# Substitutions in a minibinder against a Conchiformibius adhesin

The target is an adhesin from Conchiformibius.

Target sequence: MMKALKIFSAVALSAGLIASASAATSPINANKITKRANVSYTCQGGKHLTVSYGFNAAGVPVTATARVNGQNRVMRYDLNHSDNVSSFFKDARGYRLGASNIDSRNYRKASVMVTEPNNRIAFKSCMPR

Starting binder: DIYFNPNLSPEERREMVDVMEEKLPELLERGKMSPEQVESAREALEKARDDKNIFRMIMYRLYMRMQADD

Structure prediction before any mutation:
Amino acid sequence: MMKALKIFSAVALSAGLIASASAATSPINANKITKRANVSYTCQGGKHLTVSYGFNAAGVPVTATARVNGQNRVMRYDLNHSDNVSSFFKDARGYRLGASNIDSRNYRKASVMVTEPNNRIAFKSCMPR
Amino acid sequence: DIYFNPNLSPEERREMVDVMEEKLPELLERGKMSPEQVESAREALEKARDDKNIFRMIMYRLYMRMQADD
């Protein structure tokens, strides 16, 4: 069984199933947001920013939403630019949020920066409050 | 929709890390990862053996890359 086939993915179990389901764990939908949390920031120049992070059931922050230039910008985790030391989120218009690595345990502590499509920095050196 | 299991036991997590490390050369050859992304993934997988939060983040990134192009 490919374990609901897409649930355990062929990569994870192509060598076979974990015969012992000892942990009795269920897969989660990576794209489904199950929790949201807001973080408020004080940024350079006395600006204030609030970011709403959307997490999947694994606690991975898959969206970051912030009001920039009068509109809510829903920025999705940027696979091409994020790694084990930096987290980036971007929307279709090119708005971007950059931070140190954000996860479910440290997102309230990470500093962030928001950049516009023309590379102008809209919010700089934002420290969580 | 992309599904993965984030709540593996420590033993299962270490086994999954080994599987993923062996898969990285294939992902590179298929153009799903750059050499720089492979290097970053190896570093994250090394840490993921003993840190479930790092494990969940790297599994998310790898699973999403594997599904990105069909």

Every structure here is predicted, and every effect comes from comparing computed interfaces rather than from measurement.

## The N-terminal loop and the helical face

Q: What does Y3H do in the binder's N-terminal loop?

A: Predicted affinity falls. Tyr3 lies against the target's Ile28 and Asn29, whereas with histidine the complex cannot be modelled reliably. The smaller, more polar ring may cover this loop less well. The starting sequence remains the working design.

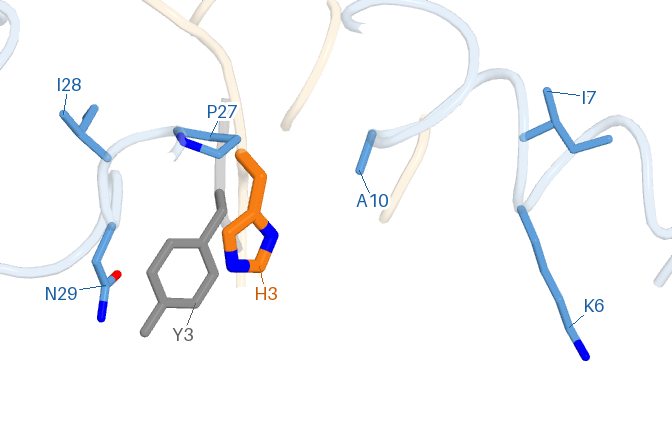
Y3H beside the target's Pro27, Ile28 and Asn29, with the old side chain gray, the new one orange and target residues blue. In every panel, a dashed line is a polar contact in that particular model; some don't hold up in repeat predictions, and the text doesn't count them.

Q: What about S40V+I54F, in helices 2 and 3?

A: The modelled interaction gets much weaker, and the pair is dropped. Ser40 hydrogen-bonds to the target's Asn84, which a valine side chain cannot do, while Ile54 has no consistent target contact. The variant's placement is uncertain, and either substitution could be responsible.

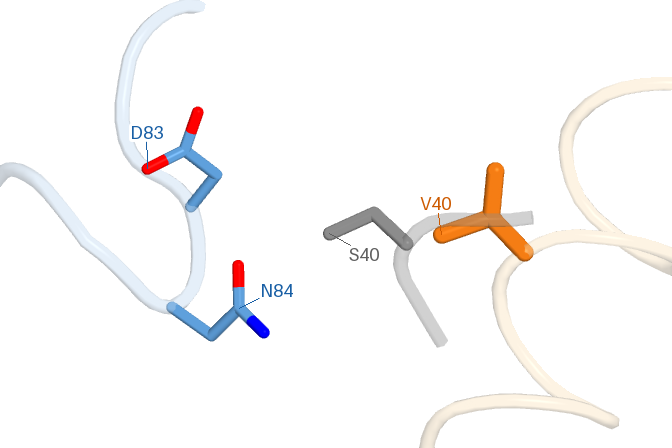
S40V with the target's Asp83 and Asn84.

Q: How does M64A, in helix 3, fare?

A: It brings a large predicted loss. Met64 rests on the target's Leu79, and the alanine variant finds no dependable binding position. A methyl group probably cannot reach that hydrophobic partner, so methionine stays.

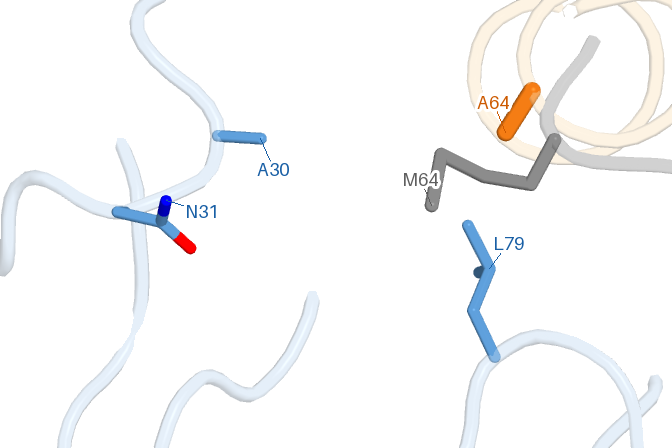
M64A with the target's Ala30, Asn31 and Leu79.

Q: One turn earlier in that helix, what follows from Y60F?

A: Predicted affinity rises sharply, and this becomes the working design. Both rings contact the target's Ala30, Val60, Val62 and Tyr77, although the binder shifts. That patch is largely nonpolar, so removing the hydroxyl plausibly spares the cost of burying a polar group.

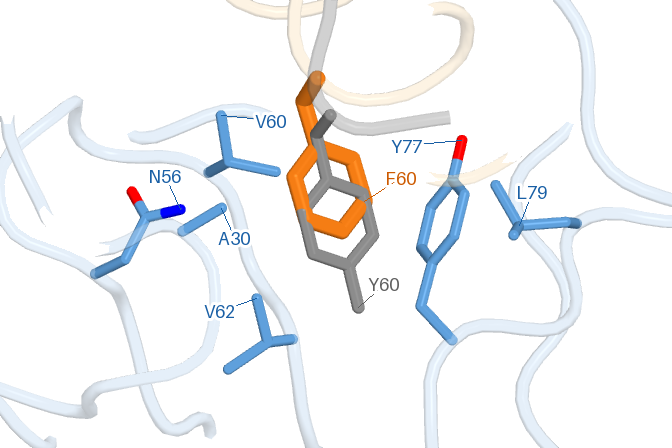
Y60F among the target's Ala30, Val60, Val62 and Tyr77.

Q: And R56M, another turn back?

A: It comes out far behind in the prediction, so arginine is retained. Arg56 lies against the target's Ala58; with methionine, no trustworthy arrangement emerges. Methionine keeps a long, flexible chain, which suggests that arginine's charged, hydrogen-bonding tip matters.

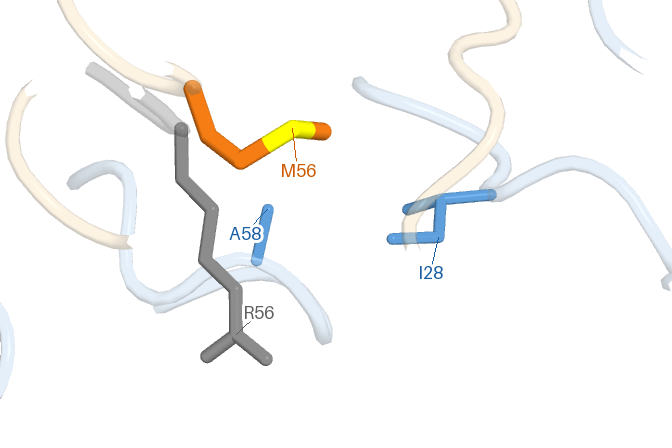
R56M near the target's Ile28 and Ala58.

Q: Back in the N-terminal loop, what does I2V do?

A: It is predicted to strengthen binding and joins the working design. Like isoleucine, valine touches the target's Ala30 and makes a backbone-to-backbone hydrogen bond with it. Both are beta-branched and suit an extended chain, but the unchanged contacts do not explain the gain.

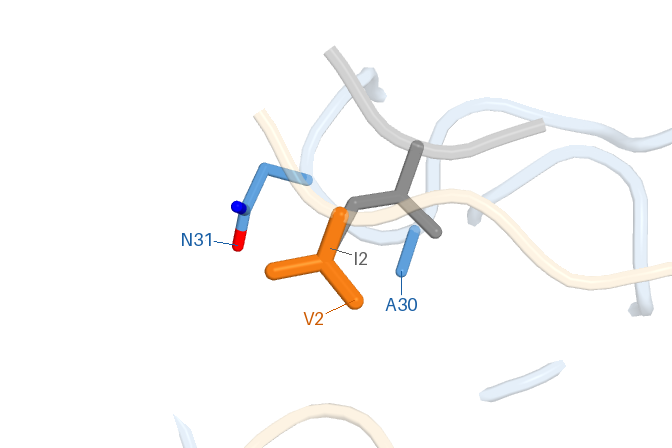
I2V beside the target's Ala30 and Asn31.

Q: How does Y3H behave now that Val2 and Phe60 are present?

A: The modelled interaction gets weaker, and tyrosine stays. Tyr3 now spans the target's Pro27, Ile28 and Asn29. His3 keeps the latter two but loses Pro27 as the binder shifts, consistent with a larger ring covering this stretch better.

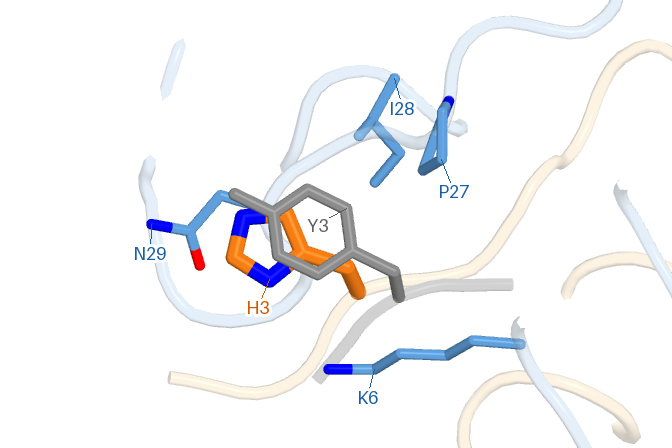
Y3H with the target's Pro27, Ile28 and Asn29.

## Along helix 3

Q: What happens with R61K, which preserves the positive charge?

A: Predicted affinity drops steeply, so Arg61 remains. Arginine lies across the target's Tyr77, Leu79 and Asp83. Lysine still touches Tyr77 and Leu79 and hydrogen-bonds to Tyr77 and the Asp83 backbone, but the binder's Ser40 and Ala44 lose hold of the target's Asn84. Arginine's broad, flat tip may seat this whole region in a way that charge alone cannot.

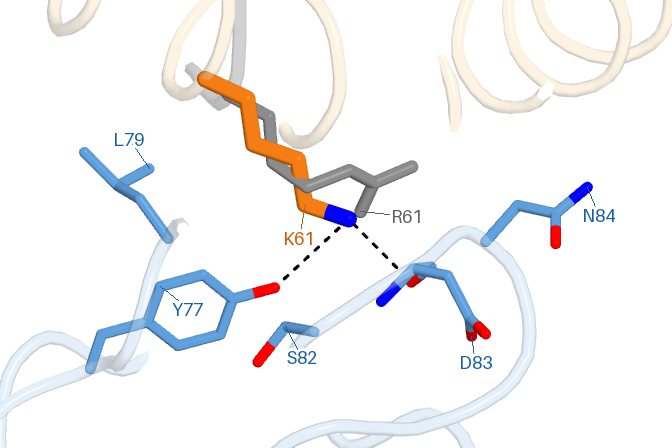
R61K with the target's Tyr77, Leu79, Asp83 and Asn84.

Q: What does N53Q change near the start of helix 3?

A: The prediction is essentially level, and the substitution is not adopted. Asn53 touches the target's Arg105. The longer glutamine also reaches Asp103 and hydrogen-bonds to Ser104 in the same loop. These polar contacts may merely replace contacts with water.

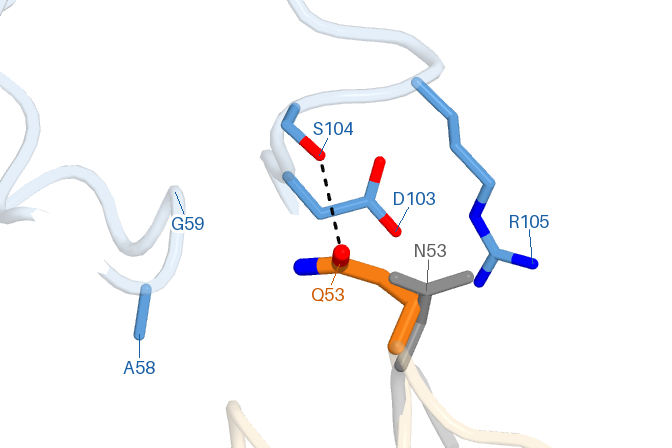
N53Q facing the target's Asp103, Ser104 and Arg105.

Q: What is the effect of F60I?

A: It is predicted to weaken binding greatly, and phenylalanine is kept. Phe60 sits among the target's Ala30, Val60, Val62 and Tyr77, while the isoleucine variant cannot be placed with confidence. Taken with Y60F, this suggests that the patch needs a broad aromatic ring as well as hydrophobicity.

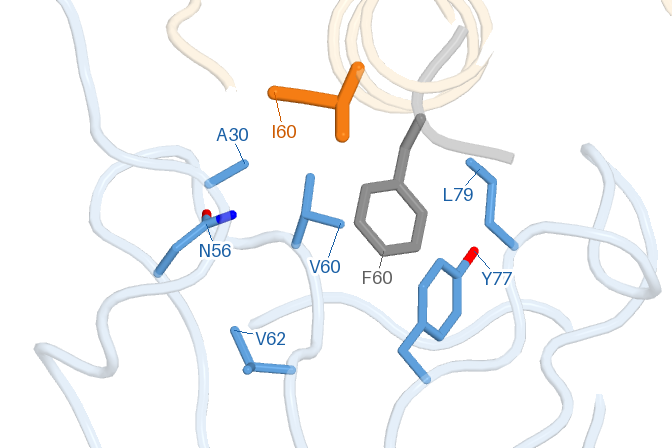
F60I among the target's Ala30, Val60, Val62 and Tyr77.

Q: How does the charge reversal R61D turn out?

A: This is a large predicted loss, leaving the working design unchanged. Arginine's contacts with the target's Tyr77, Leu79 and Asp83 give way to an uncertain complex. Aspartate is much shorter and would bring negative charge near Asp83, so both shape and charge probably count against it.

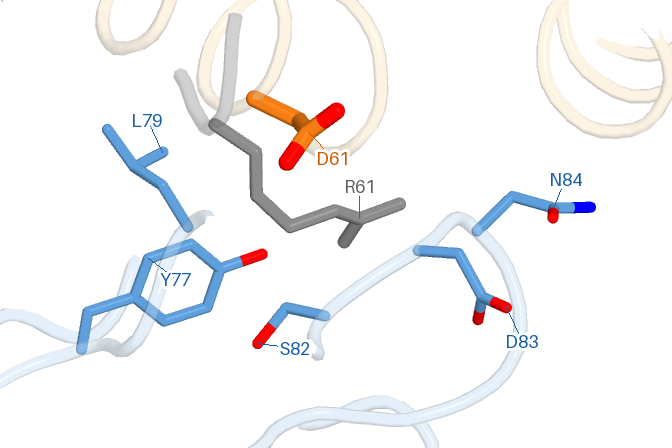
R61D with the target's Tyr77, Leu79 and Asp83.

## Around the edges and across the helices

Q: What comes of N5D+Q37A, in the N-terminal loop and helix 2?

A: The pair finishes far behind in the prediction and is set aside. Asn5 touches the target's Thr25 and hydrogen-bonds to its backbone, while Gln37 bonds to the backbone of the target's Asn80. Both substitutions remove a side-chain hydrogen-bond donor, which may explain why no reliable complex appears, but their effects cannot be separated.

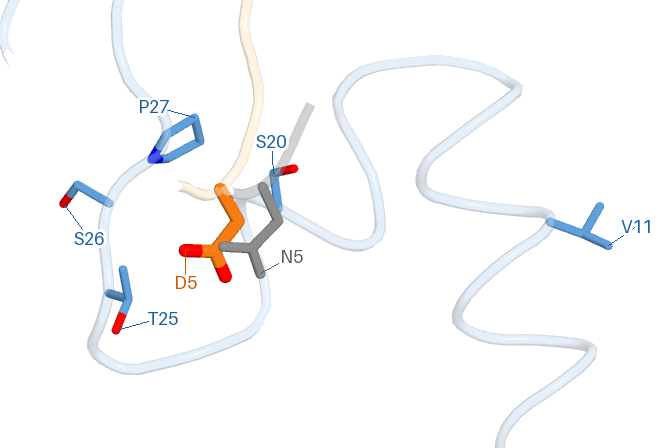
N5D near the target's Thr25, Ser26 and Pro27.

Q: And D18N+R56Y, in helices 1 and 3?

A: The modelled interaction becomes far weaker, so neither is kept. Asp18 has no lasting target contact, whereas Arg56 now both touches the target's Ala58 and hydrogen-bonds to its backbone. The variant's position is unresolved. Losing arginine's tip would fit the R56M result, though D18N may contribute.

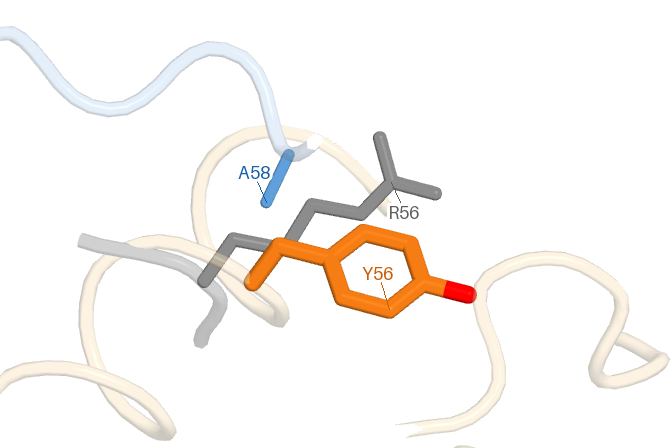
R56Y beside the target's Ala58.

Q: What does N53Y+M66Q do at opposite ends of helix 3?

A: Predicted affinity rises, and both enter the working design. Tyr53 keeps asparagine's contact with the target's Arg105, offering a ring that could stack against the charged group. Gln66 reaches the target's Phe8, where Met66 had no stable partner. The binder's Leu27 also meets Phe8, and its Arg65 gains a hydrogen bond to the target's Ser82 backbone. Neither substitution can be credited alone.

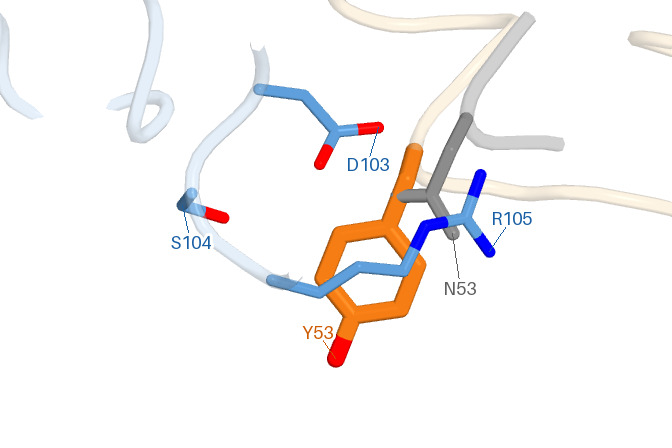
N53Y facing the target's Asp103, Ser104 and Arg105.

Q: What about E26D, in helix 1?

A: Predicted binding holds about steady, and Glu26 stays. Neither acidic residue contacts the target consistently. The binder's Leu27 and Gln66 do lose the target's Phe8, suggesting that those contacts contribute little.

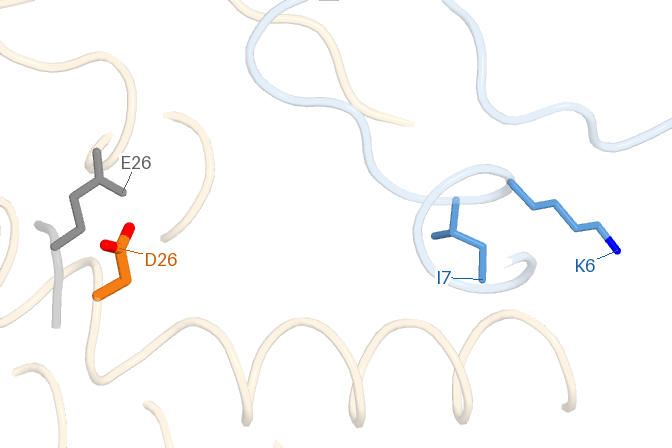
E26D near the target's Lys6 and Ile7.

Q: How does M16H+R61E, in helices 1 and 3, compare?

A: Predicted affinity falls a long way, and the pair is discarded. Met16 touches the target's Ser14; Arg61 lies on the target's Tyr77, Leu79 and Asp83 and now hydrogen-bonds to Tyr77. The variant yields no convincing arrangement. An acid near Asp83 is a likely cause, as with R61D, but M16H is not tested separately.

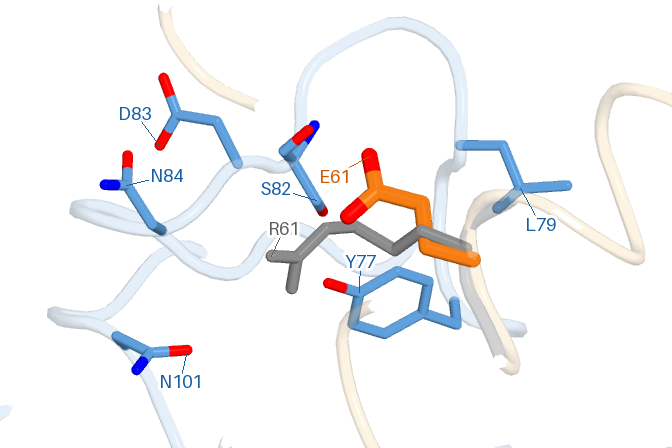
R61E, laid onto the earlier design's pose, with the target's Tyr77, Leu79 and Asp83.

Q: What does F4Y do in the N-terminal loop?

A: It is predicted to weaken binding, so Phe4 stays. Tyrosine preserves the backbone hydrogen bond to the target's Ile28 and the packing against Ile28 and Ala30, but loses Ala58. The binder shifts, its Val2 stops packing against the target's Ala30, and its Leu27 and Gln66 leave the target's Phe8. As at position 60, a hydroxyl seems ill-suited to nonpolar surroundings.

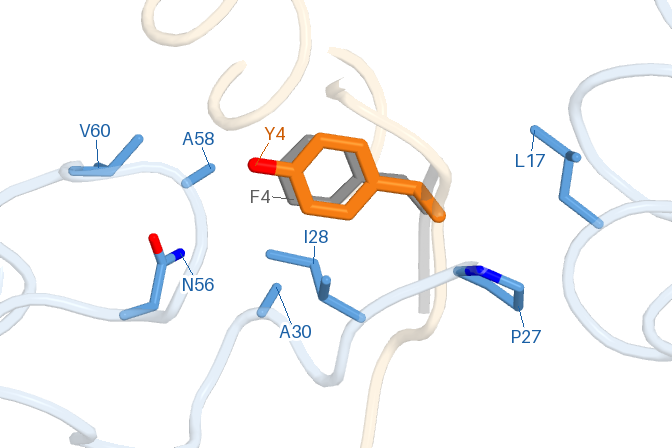
F4Y among the target's Ile28, Ala30 and Ala58.

## The interface as a whole

The best design carries I2V+N53Y+Y60F+M66Q. It comes out far ahead of the start in the prediction, with a confidently modelled interface.

Final binder: DVYFNPNLSPEERREMVDVMEEKLPELLERGKMSPEQVESAREALEKARDDKYIFRMIMFRLYMRQQADD

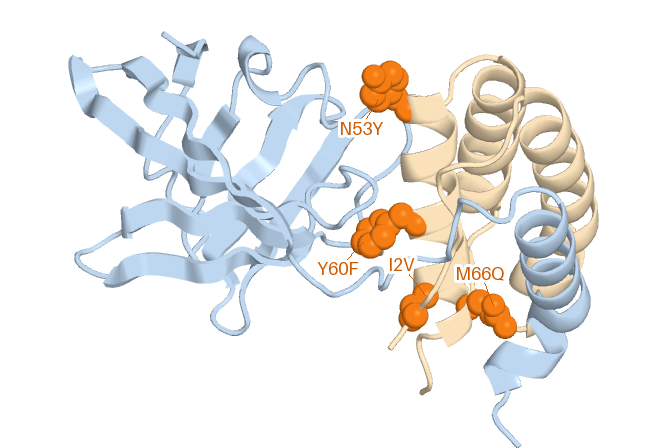
The final complex, with the target pale blue, the binder pale orange and side chains that differ from the start as orange spheres.

The predictions favor an extended N-terminal segment whose backbone pairs with the target's Ile28 and Ala30. There, the binder does best with valine at 2, tyrosine at 3 and phenylalanine at 4.

On helix 3, they favor phenylalanine at 60 against the target's Ala30, Val60, Val62 and Tyr77, a long hydrophobic side chain at 64 for the target's Leu79, and arginine at both 56 and 61. Tyr53 and Gln66 are supported only as a pair. The binder's hydrogen-bonding Asn5, Gln37 and Ser40 seem worth preserving, though each was changed only alongside another substitution.

The predictions argue against hydroxyl-bearing rings at binder positions 4 and 60, smaller side chains at 3, 60 and 64, and lysine or an acid at 61. Extra polar contacts at the rim bring no predicted gain by themselves.